Scientist: The target is an HTH hxlR-type domain-containing protein from Methanobacteriaceae.

Target sequence: MSNKKCPARQVETLIKVITKRWNLQILYDMFNGKRHFNEFKENKPDLLNKTLSRCLHELESNYLIIKKINSNDEKDTEYILTENGRLLNRVIYDLMVYSMEIDKNNEYFTEEYKKIMKKQAKITLNIE

Starting nanobody, numbered sequentially along the chain like the target: QVQLVESGGGLVQAGGSLRLSCAASGITSSIFPEGWYRQAPGKERELVAGIFVRTGWKYYADSVKGRFTISRDNAKNTVYLQMNSLKPEDTAVYYCAAVVYTFYFRLYWGQGTQVTVSS

In silico complex, binder last:
Amino acid sequence: MSNKKCPARQVETLIKVITKRWNLQILYDMFNGKRHFNEFKENKPDLLNKTLSRCLHELESNYLIIKKINSNDEKDTEYILTENGRLLNRVIYDLMVYSMEIDKNNEYFTEEYKKIMKKQAKITLNIE
Amino acid sequence: QVQLVESGGGLVQAGGSLRLSCAASGITSSIFPEGWYRQAPGKERELVAGIFVRTGWKYYADSVKGRFTISRDNAKNTVYLQMNSLKPEDTAVYYCAAVVYTFYFRLYWGQGTQVTVSS
């Protein structure tokens, strides 16, 4: 039985998560207070139920979220960030900032708007 | 499909008042009218006032502080801009902006309403 752990395995796991089409967006939705299956589908018309189920299972199997059944009725299922999932907050924040900064022709991204949006993103993502 | 409907623009004499409104319709999700931009001919678009749903924070450009008041009716998903003590410098097209709180900060825009302040 091997007890060896490759130091690069954690980076490989992160790359797998961040390269999937929906995983970071679903994690961001959880920072934003969404917890129920149907909430993750809001504003994602291309996200099929089958695909969402697969994404949630993958996130859970990578210890980024947990599935919580709050009663004897599985209809009341919540998906909640773990401590490991919360550690992605700065990765998500920097990607959001990057996307605003590279959109140079967007006349609505004034410097004042970008400052306000960064402040709101830090609150959502629990970044000091 | 998101639609933003702006109203309340027009011609007014200096010192007068106007009230702009912007209603969002079409869906019940995370799309919130949150602010007003303006653009005068030959000038860059500027953020004039905002009321930000997540924090409850209000923003006013220095040029309008004390004269403009932004408010929100959550039941109607409508944002209002009360403009008092209007000056010729306030002449511009005023655009309502709505934010979708997703990973990409997607923005939606109204068609604009003309405000003209004569001296």
């Amino acid at each position: 039985m091997s007890n060896k752990k490759c130091p690069a395995r954690q980076v490989e796991t992160l790359i797998k998560v961040i390269t999937k089409r929906w995983n970071l967006q679903i994690l961001y939705d959880m920072f934003n207070g969404k917890r129920h299956f149907n909430e993750f589908k809001e504003n994602k018309p291309d996200l099929l139920n089958k695909t969402l189920s697969r994404c949630l299972h993958e996130l859970e199997s990578n210890y980024l979220i947990i599935k919580k059944i709050n009663s004897n009725d599985e209809k009341d299922t919540e998906y909640i960030l773990t401590e490991n999932g919360r550690l992605l907050n700065r990765v998500i924040y920097d990607l959001m900032v990057y996307s605003m900064e590279i959109d140079k022709n967007n006349e609505y991204f004034t410097e004042e708007y970008k400052k306000i949006m960064k402040k709101q993103a830090k609150i959502t993502l629990n970044i000091e | 499909q998101v639609q933003l409907v702006e109203s309340g623009g027009g011609l007014v004499q200096a010192g007068g008042s106007l009230r702009l409104s912007c209603a969002a319709s079409g869906i019940t999700s995370s799309i919130f009218p949150e602010g007003w931009y303006r653009q005068a001919p030959g000038k860059e678009r500027e953020l004039v006032a905002g009321i930000f749903v997540r924090t409850g924070w209000k923003y006013y450009a220095d040029s309008v502080k004390g004269r403009f008041t932004i408010s929100r009716d959550n039941a109607k998903n409508t944002v209002y801009l009360q403009m008092n003590s209007l000056k010729p410098e306030d002449t511009a097209v005023y655009y309502c902006a709505a934010v979708v709180y997703t990973f990409y900060f997607r923005l939606y825009w109204g068609q604009g309403t003309q405000v003209t302040v004569s001296s």

Colleague: All structures and outcomes here are computed, so they are plausible but untested by experiment.

Scientist: What does T102I in the binder's CDR3 do?

Colleague: Predicted binding stays about the same, so threonine remains. It only grazes the target's Y28, N43 and M96, and the isoleucine variant can't be placed reliably enough to describe its contacts.

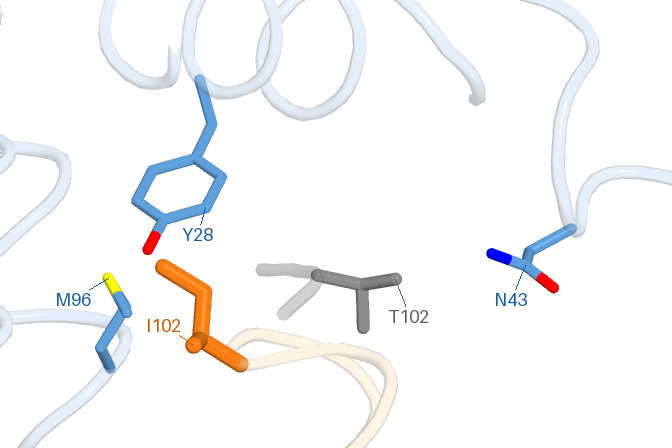
T102I near target Y28, N43 and M96, with the old side chain in gray, the new one in orange and target residues in blue. Only one of the repeated predictions is pictured each time, with dashes for its possible hydrogen bonds; the discussion ignores those that don't recur across predictions.

Scientist: And T102P?

Colleague: That is predicted to impair binding and is dropped. Its placement is also uncertain, but proline restricts the backbone and removes an amide hydrogen, which this loop may tolerate poorly.

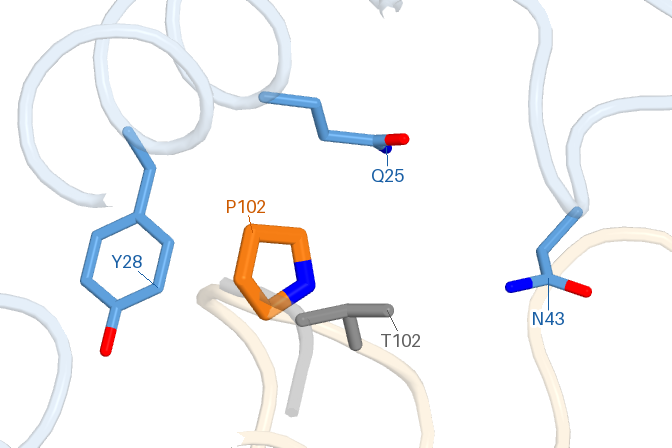
T102P near target Q25, Y28 and N43.

Scientist: What about V99M, also in CDR3?

Colleague: The modelled interaction hardly changes. Valine brushes the target's Y113, while the longer methionine reaches its M117. New contacts appear elsewhere too, but bring no net gain, so valine stays.

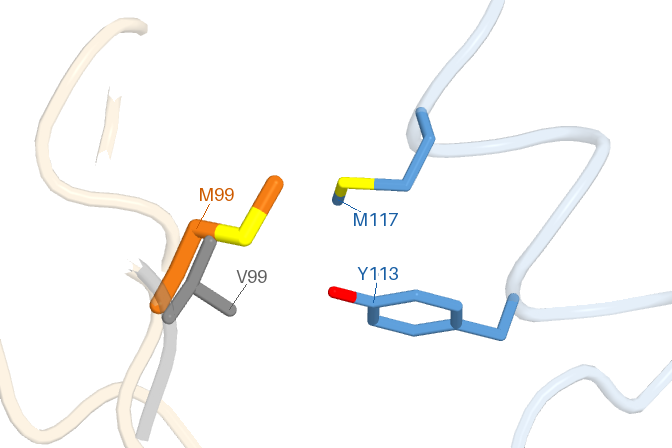
V99M beside target Y113 and M117.

Scientist: How does I31L in CDR1 fare?

Colleague: It leaves predicted binding much as it was and isn't kept. Isoleucine makes only glancing contact with the target's N43, and the model is unsure how the leucine variant sits.

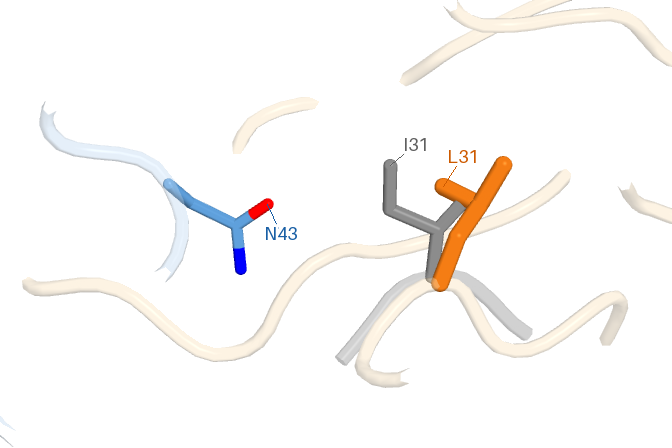
I31L near target N43.

Scientist: And Y59T in CDR2?

Colleague: The modelled interaction gets weaker, so tyrosine stays. Its ring lies against the target's helical residues E112 and I116. Threonine is probably too short to cover them, though this variant has no dependable pose to confirm that.

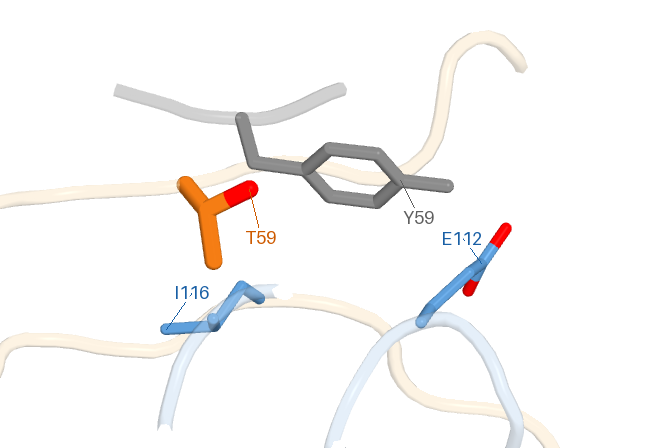
Y59T beside target E112 and I116.

Scientist: What happens with W57Y/Y101F/L107F, across CDR2 and CDR3?

Colleague: The modelled interface improves, and this becomes the working design. Position 57 moves from the target's K119 to its I116 and Q120. Binder Y101 made a backbone hydrogen bond to target N32, whereas F101 nestles against Y28, L95 and M96, a greasy patch that should suit a ring without a hydroxyl. Position 107 trades the target's Y113 for its aromatic Y108 and F109. Binder R45 loses a hydrogen bond to Y108. Better nonpolar packing may explain the gain, but no single swap can take the credit.

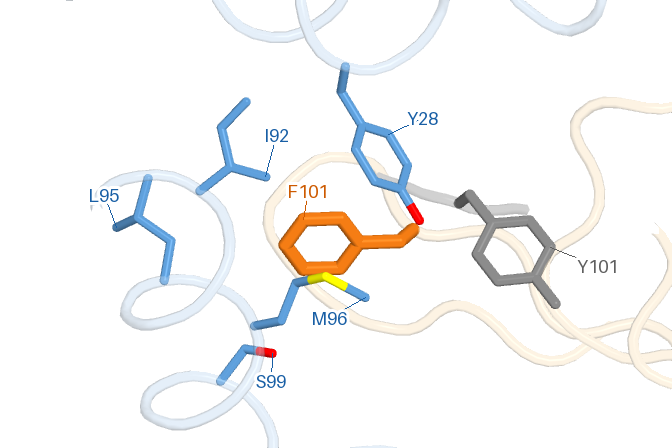
Y101F among target Y28, I92, L95, M96 and S99.

Scientist: Next is F32Y in CDR1.

Colleague: Predicted binding is essentially unchanged, though the pose shifts. Phenylalanine rests on the target's M96 and M117. Tyrosine instead lies against its polar E42 and N43, with a backbone hydrogen bond to N43. Neighbouring binder residues gain contacts while CDR2 and CDR3 lose some, apparently an even trade. F32 stays.

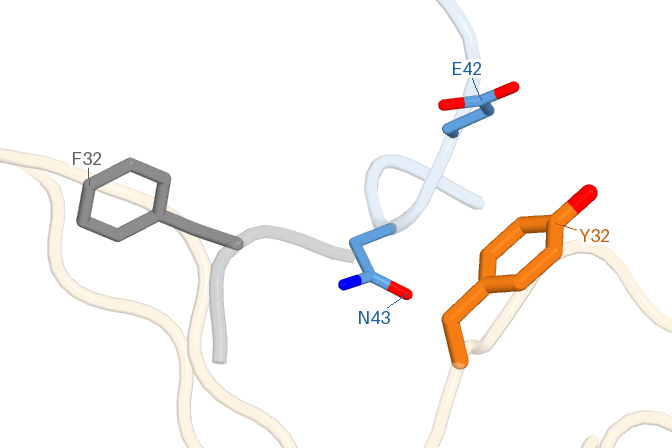
F32Y with target E42 and N43.

Scientist: What does Y104G in CDR3 do?

Colleague: It is predicted to improve binding greatly and joins the working design. Both residues merely skim the target's S99, so direct contact doesn't explain it. Elsewhere, binder F103 gains packing against target I92, and binder S29 forms a hydrogen bond to target E42. Losing the bulky ring, or gaining glycine's backbone freedom, may let the loops settle better.

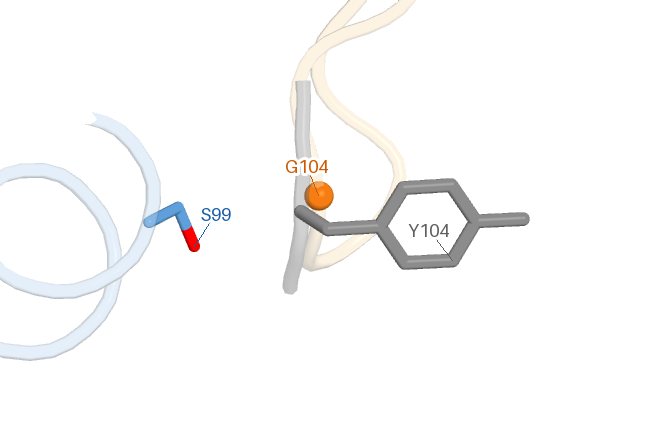
Y104G near target S99.

Scientist: And F52W in CDR2?

Colleague: The modelled interaction gets stronger, so this swap is carried forward too. Phenylalanine covers the target's I116, M117 and Q120. Tryptophan keeps all of them and adds Y113, suggesting that this helix face has room for a broader ring.

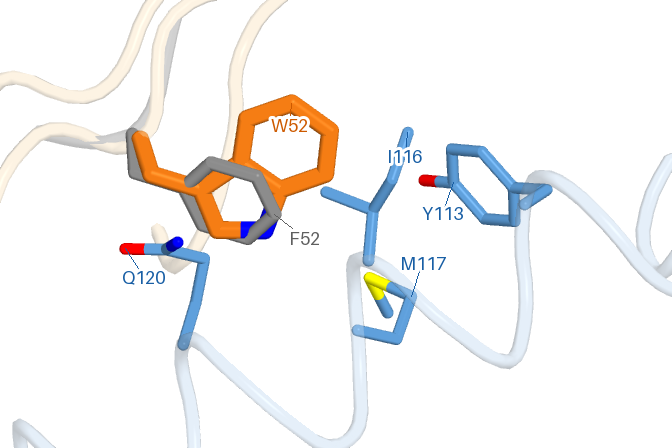
F52W against target Y113, I116, M117 and Q120.

Scientist: What about I27T/S29G/F107L, in CDR1 and CDR3?

Colleague: The modelled interface deteriorates sharply, and the swaps are discarded. Binder I27 lay against target E42 and N43, and S29 hydrogen-bonded to E42. Neither replacement holds a steady contact. L107 still touches the target's Y108 and F109, but the pose shifts and binder F32 leaves M96, M117 and Q120. A loosened CDR1 is a plausible cause, though the swaps can't be separated.

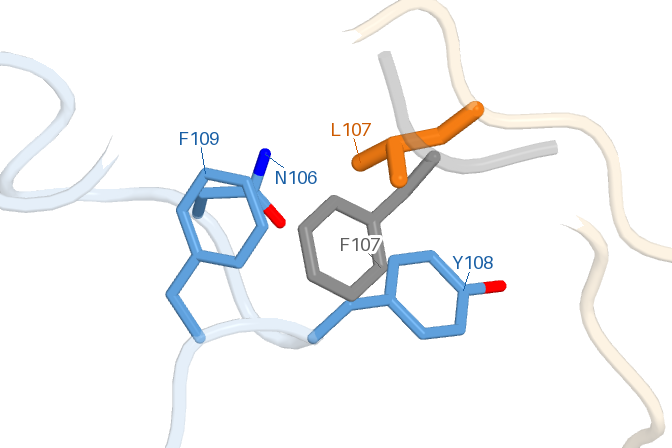
F107L near target N106, Y108 and F109.

Scientist: How does F32V turn out?

Colleague: It is predicted to destabilize the complex severely. In the working design, F32 sits against the target's M96, M117, Q120 and A121, while valine has no lasting contact. The pose shifts, and binder I27, S29 and P33 lose contacts too. The ring probably helps anchor CDR1, so it stays.

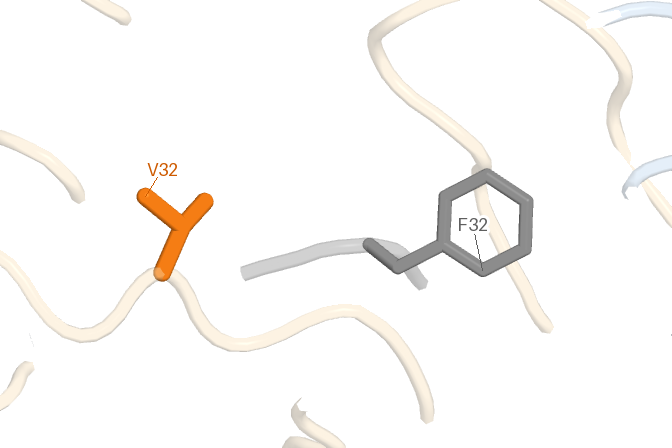
F32V, with no target residue close enough to be drawn.

Scientist: And W52F/Y57W/F103G, across CDR2 and CDR3?

Colleague: The modelled interaction gets much weaker, and none of these is kept. Position 52 gives up the target's Y113, while W57 touches the same I116 and Q120 as tyrosine did. Binder F103 was packed among target L24, Q25, Y28, I92 and L95, and glycine only grazes L24. Emptying that largely hydrophobic site probably costs a lot, but the step also reverses the favorable F52W.

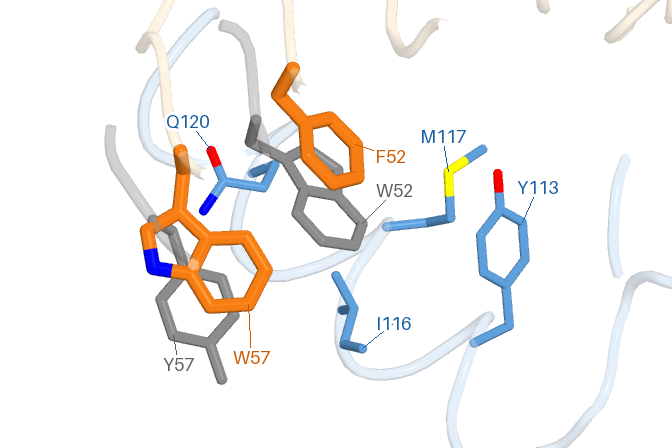
W52F and Y57W beside target Y113, I116, M117 and Q120.

Scientist: What does S30R in CDR1 do?

Colleague: It is predicted to impair binding heavily, so serine remains. Serine hydrogen-bonds to the target's K34 and touches its N43. Arginine finds no steady partner, and binder I27, S29 and F32 also lose contacts. A long, positive side chain may be both crowded here and repelled by the lysine.

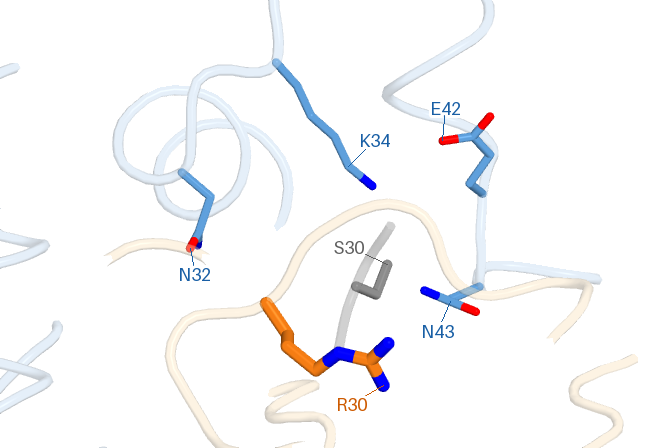
S30R near target N32, K34, E42 and N43.

Scientist: What about Y59L in CDR2?

Colleague: The modelled interface deteriorates markedly, and tyrosine stays. Leucine keeps the target's I116 but loses its E112, and the binder's framework L47 comes off target Y113. Together with Y59T, this suggests that tyrosine's reach and flat ring matter more than hydrophobicity alone.

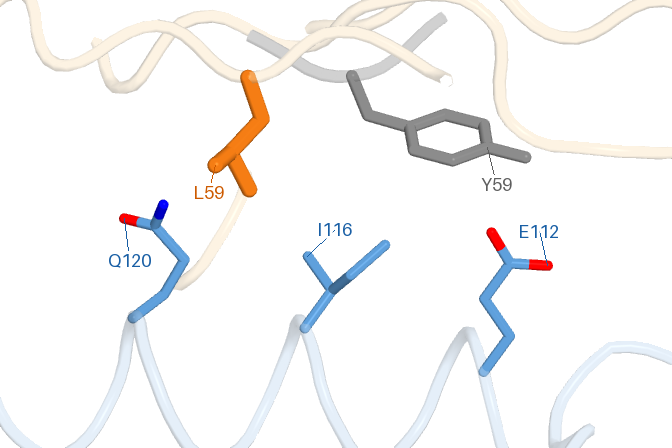
Y59L beside target E112, I116 and Q120.

Scientist: And F32L/Y57W/G104L, one swap in each CDR?

Colleague: That is predicted to destabilize the complex greatly and is set aside. L32 loses the ring's hold on target M96, M117, Q120 and A121. W57 keeps the target's I116 but not Q120, and L104 restores bulk without any steady contact, even glycine's faint one with S99. This step alone can't apportion the damage.

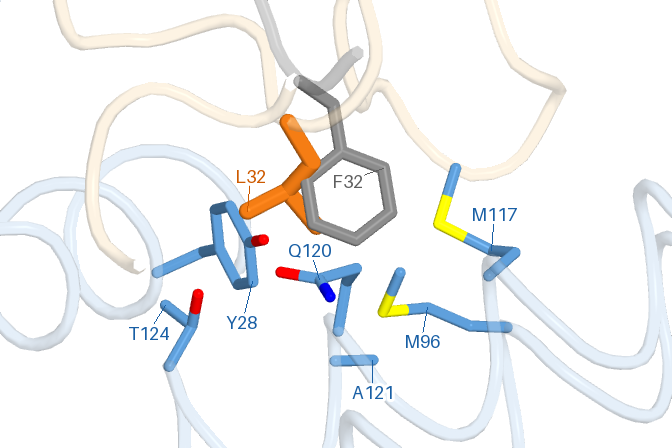
F32L near target Y28, M96, M117, Q120, A121 and T124.

Scientist: What does F32L do by itself?

Colleague: The modelled interaction again gets far weaker, so F32 is retained. Leucine has no stable contact, binder S29 loses its hydrogen bond to target E42, and binder W52 comes off target M117. A new salt bridge from binder R45 to target E107 doesn't compensate. With valine also costly and tyrosine neutral in an earlier design, this position seems to need an aromatic ring.

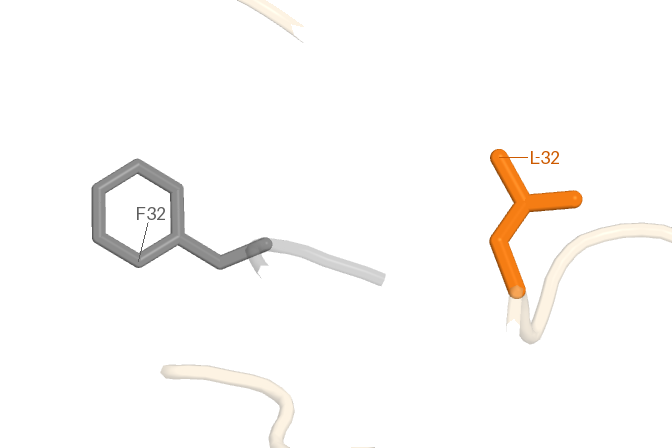
F32L, with no target residue close enough to be drawn.

Scientist: Which design is best overall?

Colleague: The one carrying F52W/W57Y/Y101F/Y104G/L107F. It is predicted to bind far better than the start, with a confidently modelled interface.

Its sequence is: QVQLVESGGGLVQAGGSLRLSCAASGITSSIFPEGWYRQAPGKERELVAGIWVRTGYKYYADSVKGRFTISRDNAKNTVYLQMNSLKPEDTAVYYCAAVVFTFGFRFYWGQGTQVTVSS

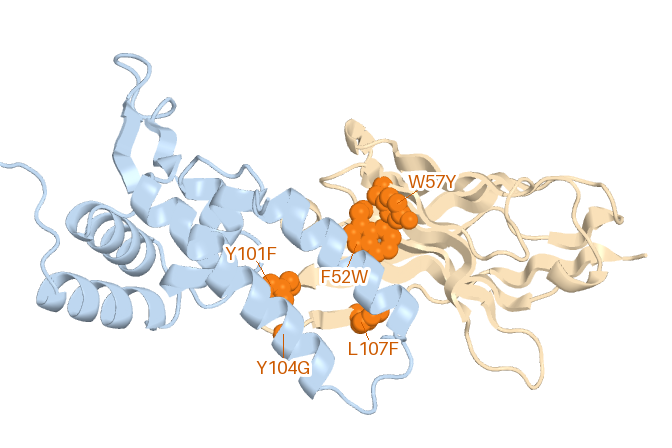
The whole final complex, with the target in pale blue, the binder in pale orange and side chains that differ from the start as orange spheres.

Scientist: So what does this target want from a binder?

Colleague: The predictions favor aromatic rings over its hydrophobic helix faces. Binder F101 and F103 cover the patch around target Y28, I92, L95 and M96, while binder F32 and F105 bridge M96 and M117. Binder W52, Y57 and Y59 line the target helix from E112 to Q120, and binder F107 joins the framework around target Y108. Of these, single swaps support the choices at 32, 52 and 59. The rest rely on contacts or combined swaps.

At the polar rim, the predictions favor small hydrogen-bonding serines at binder positions 29 and 30, facing target E42 and K34, and within CDR3 they favor glycine at 104. They argue against aliphatic replacements for F32, shorter side chains at 59, arginine at 30, proline at 102 and, less certainly, removing the ring at 103.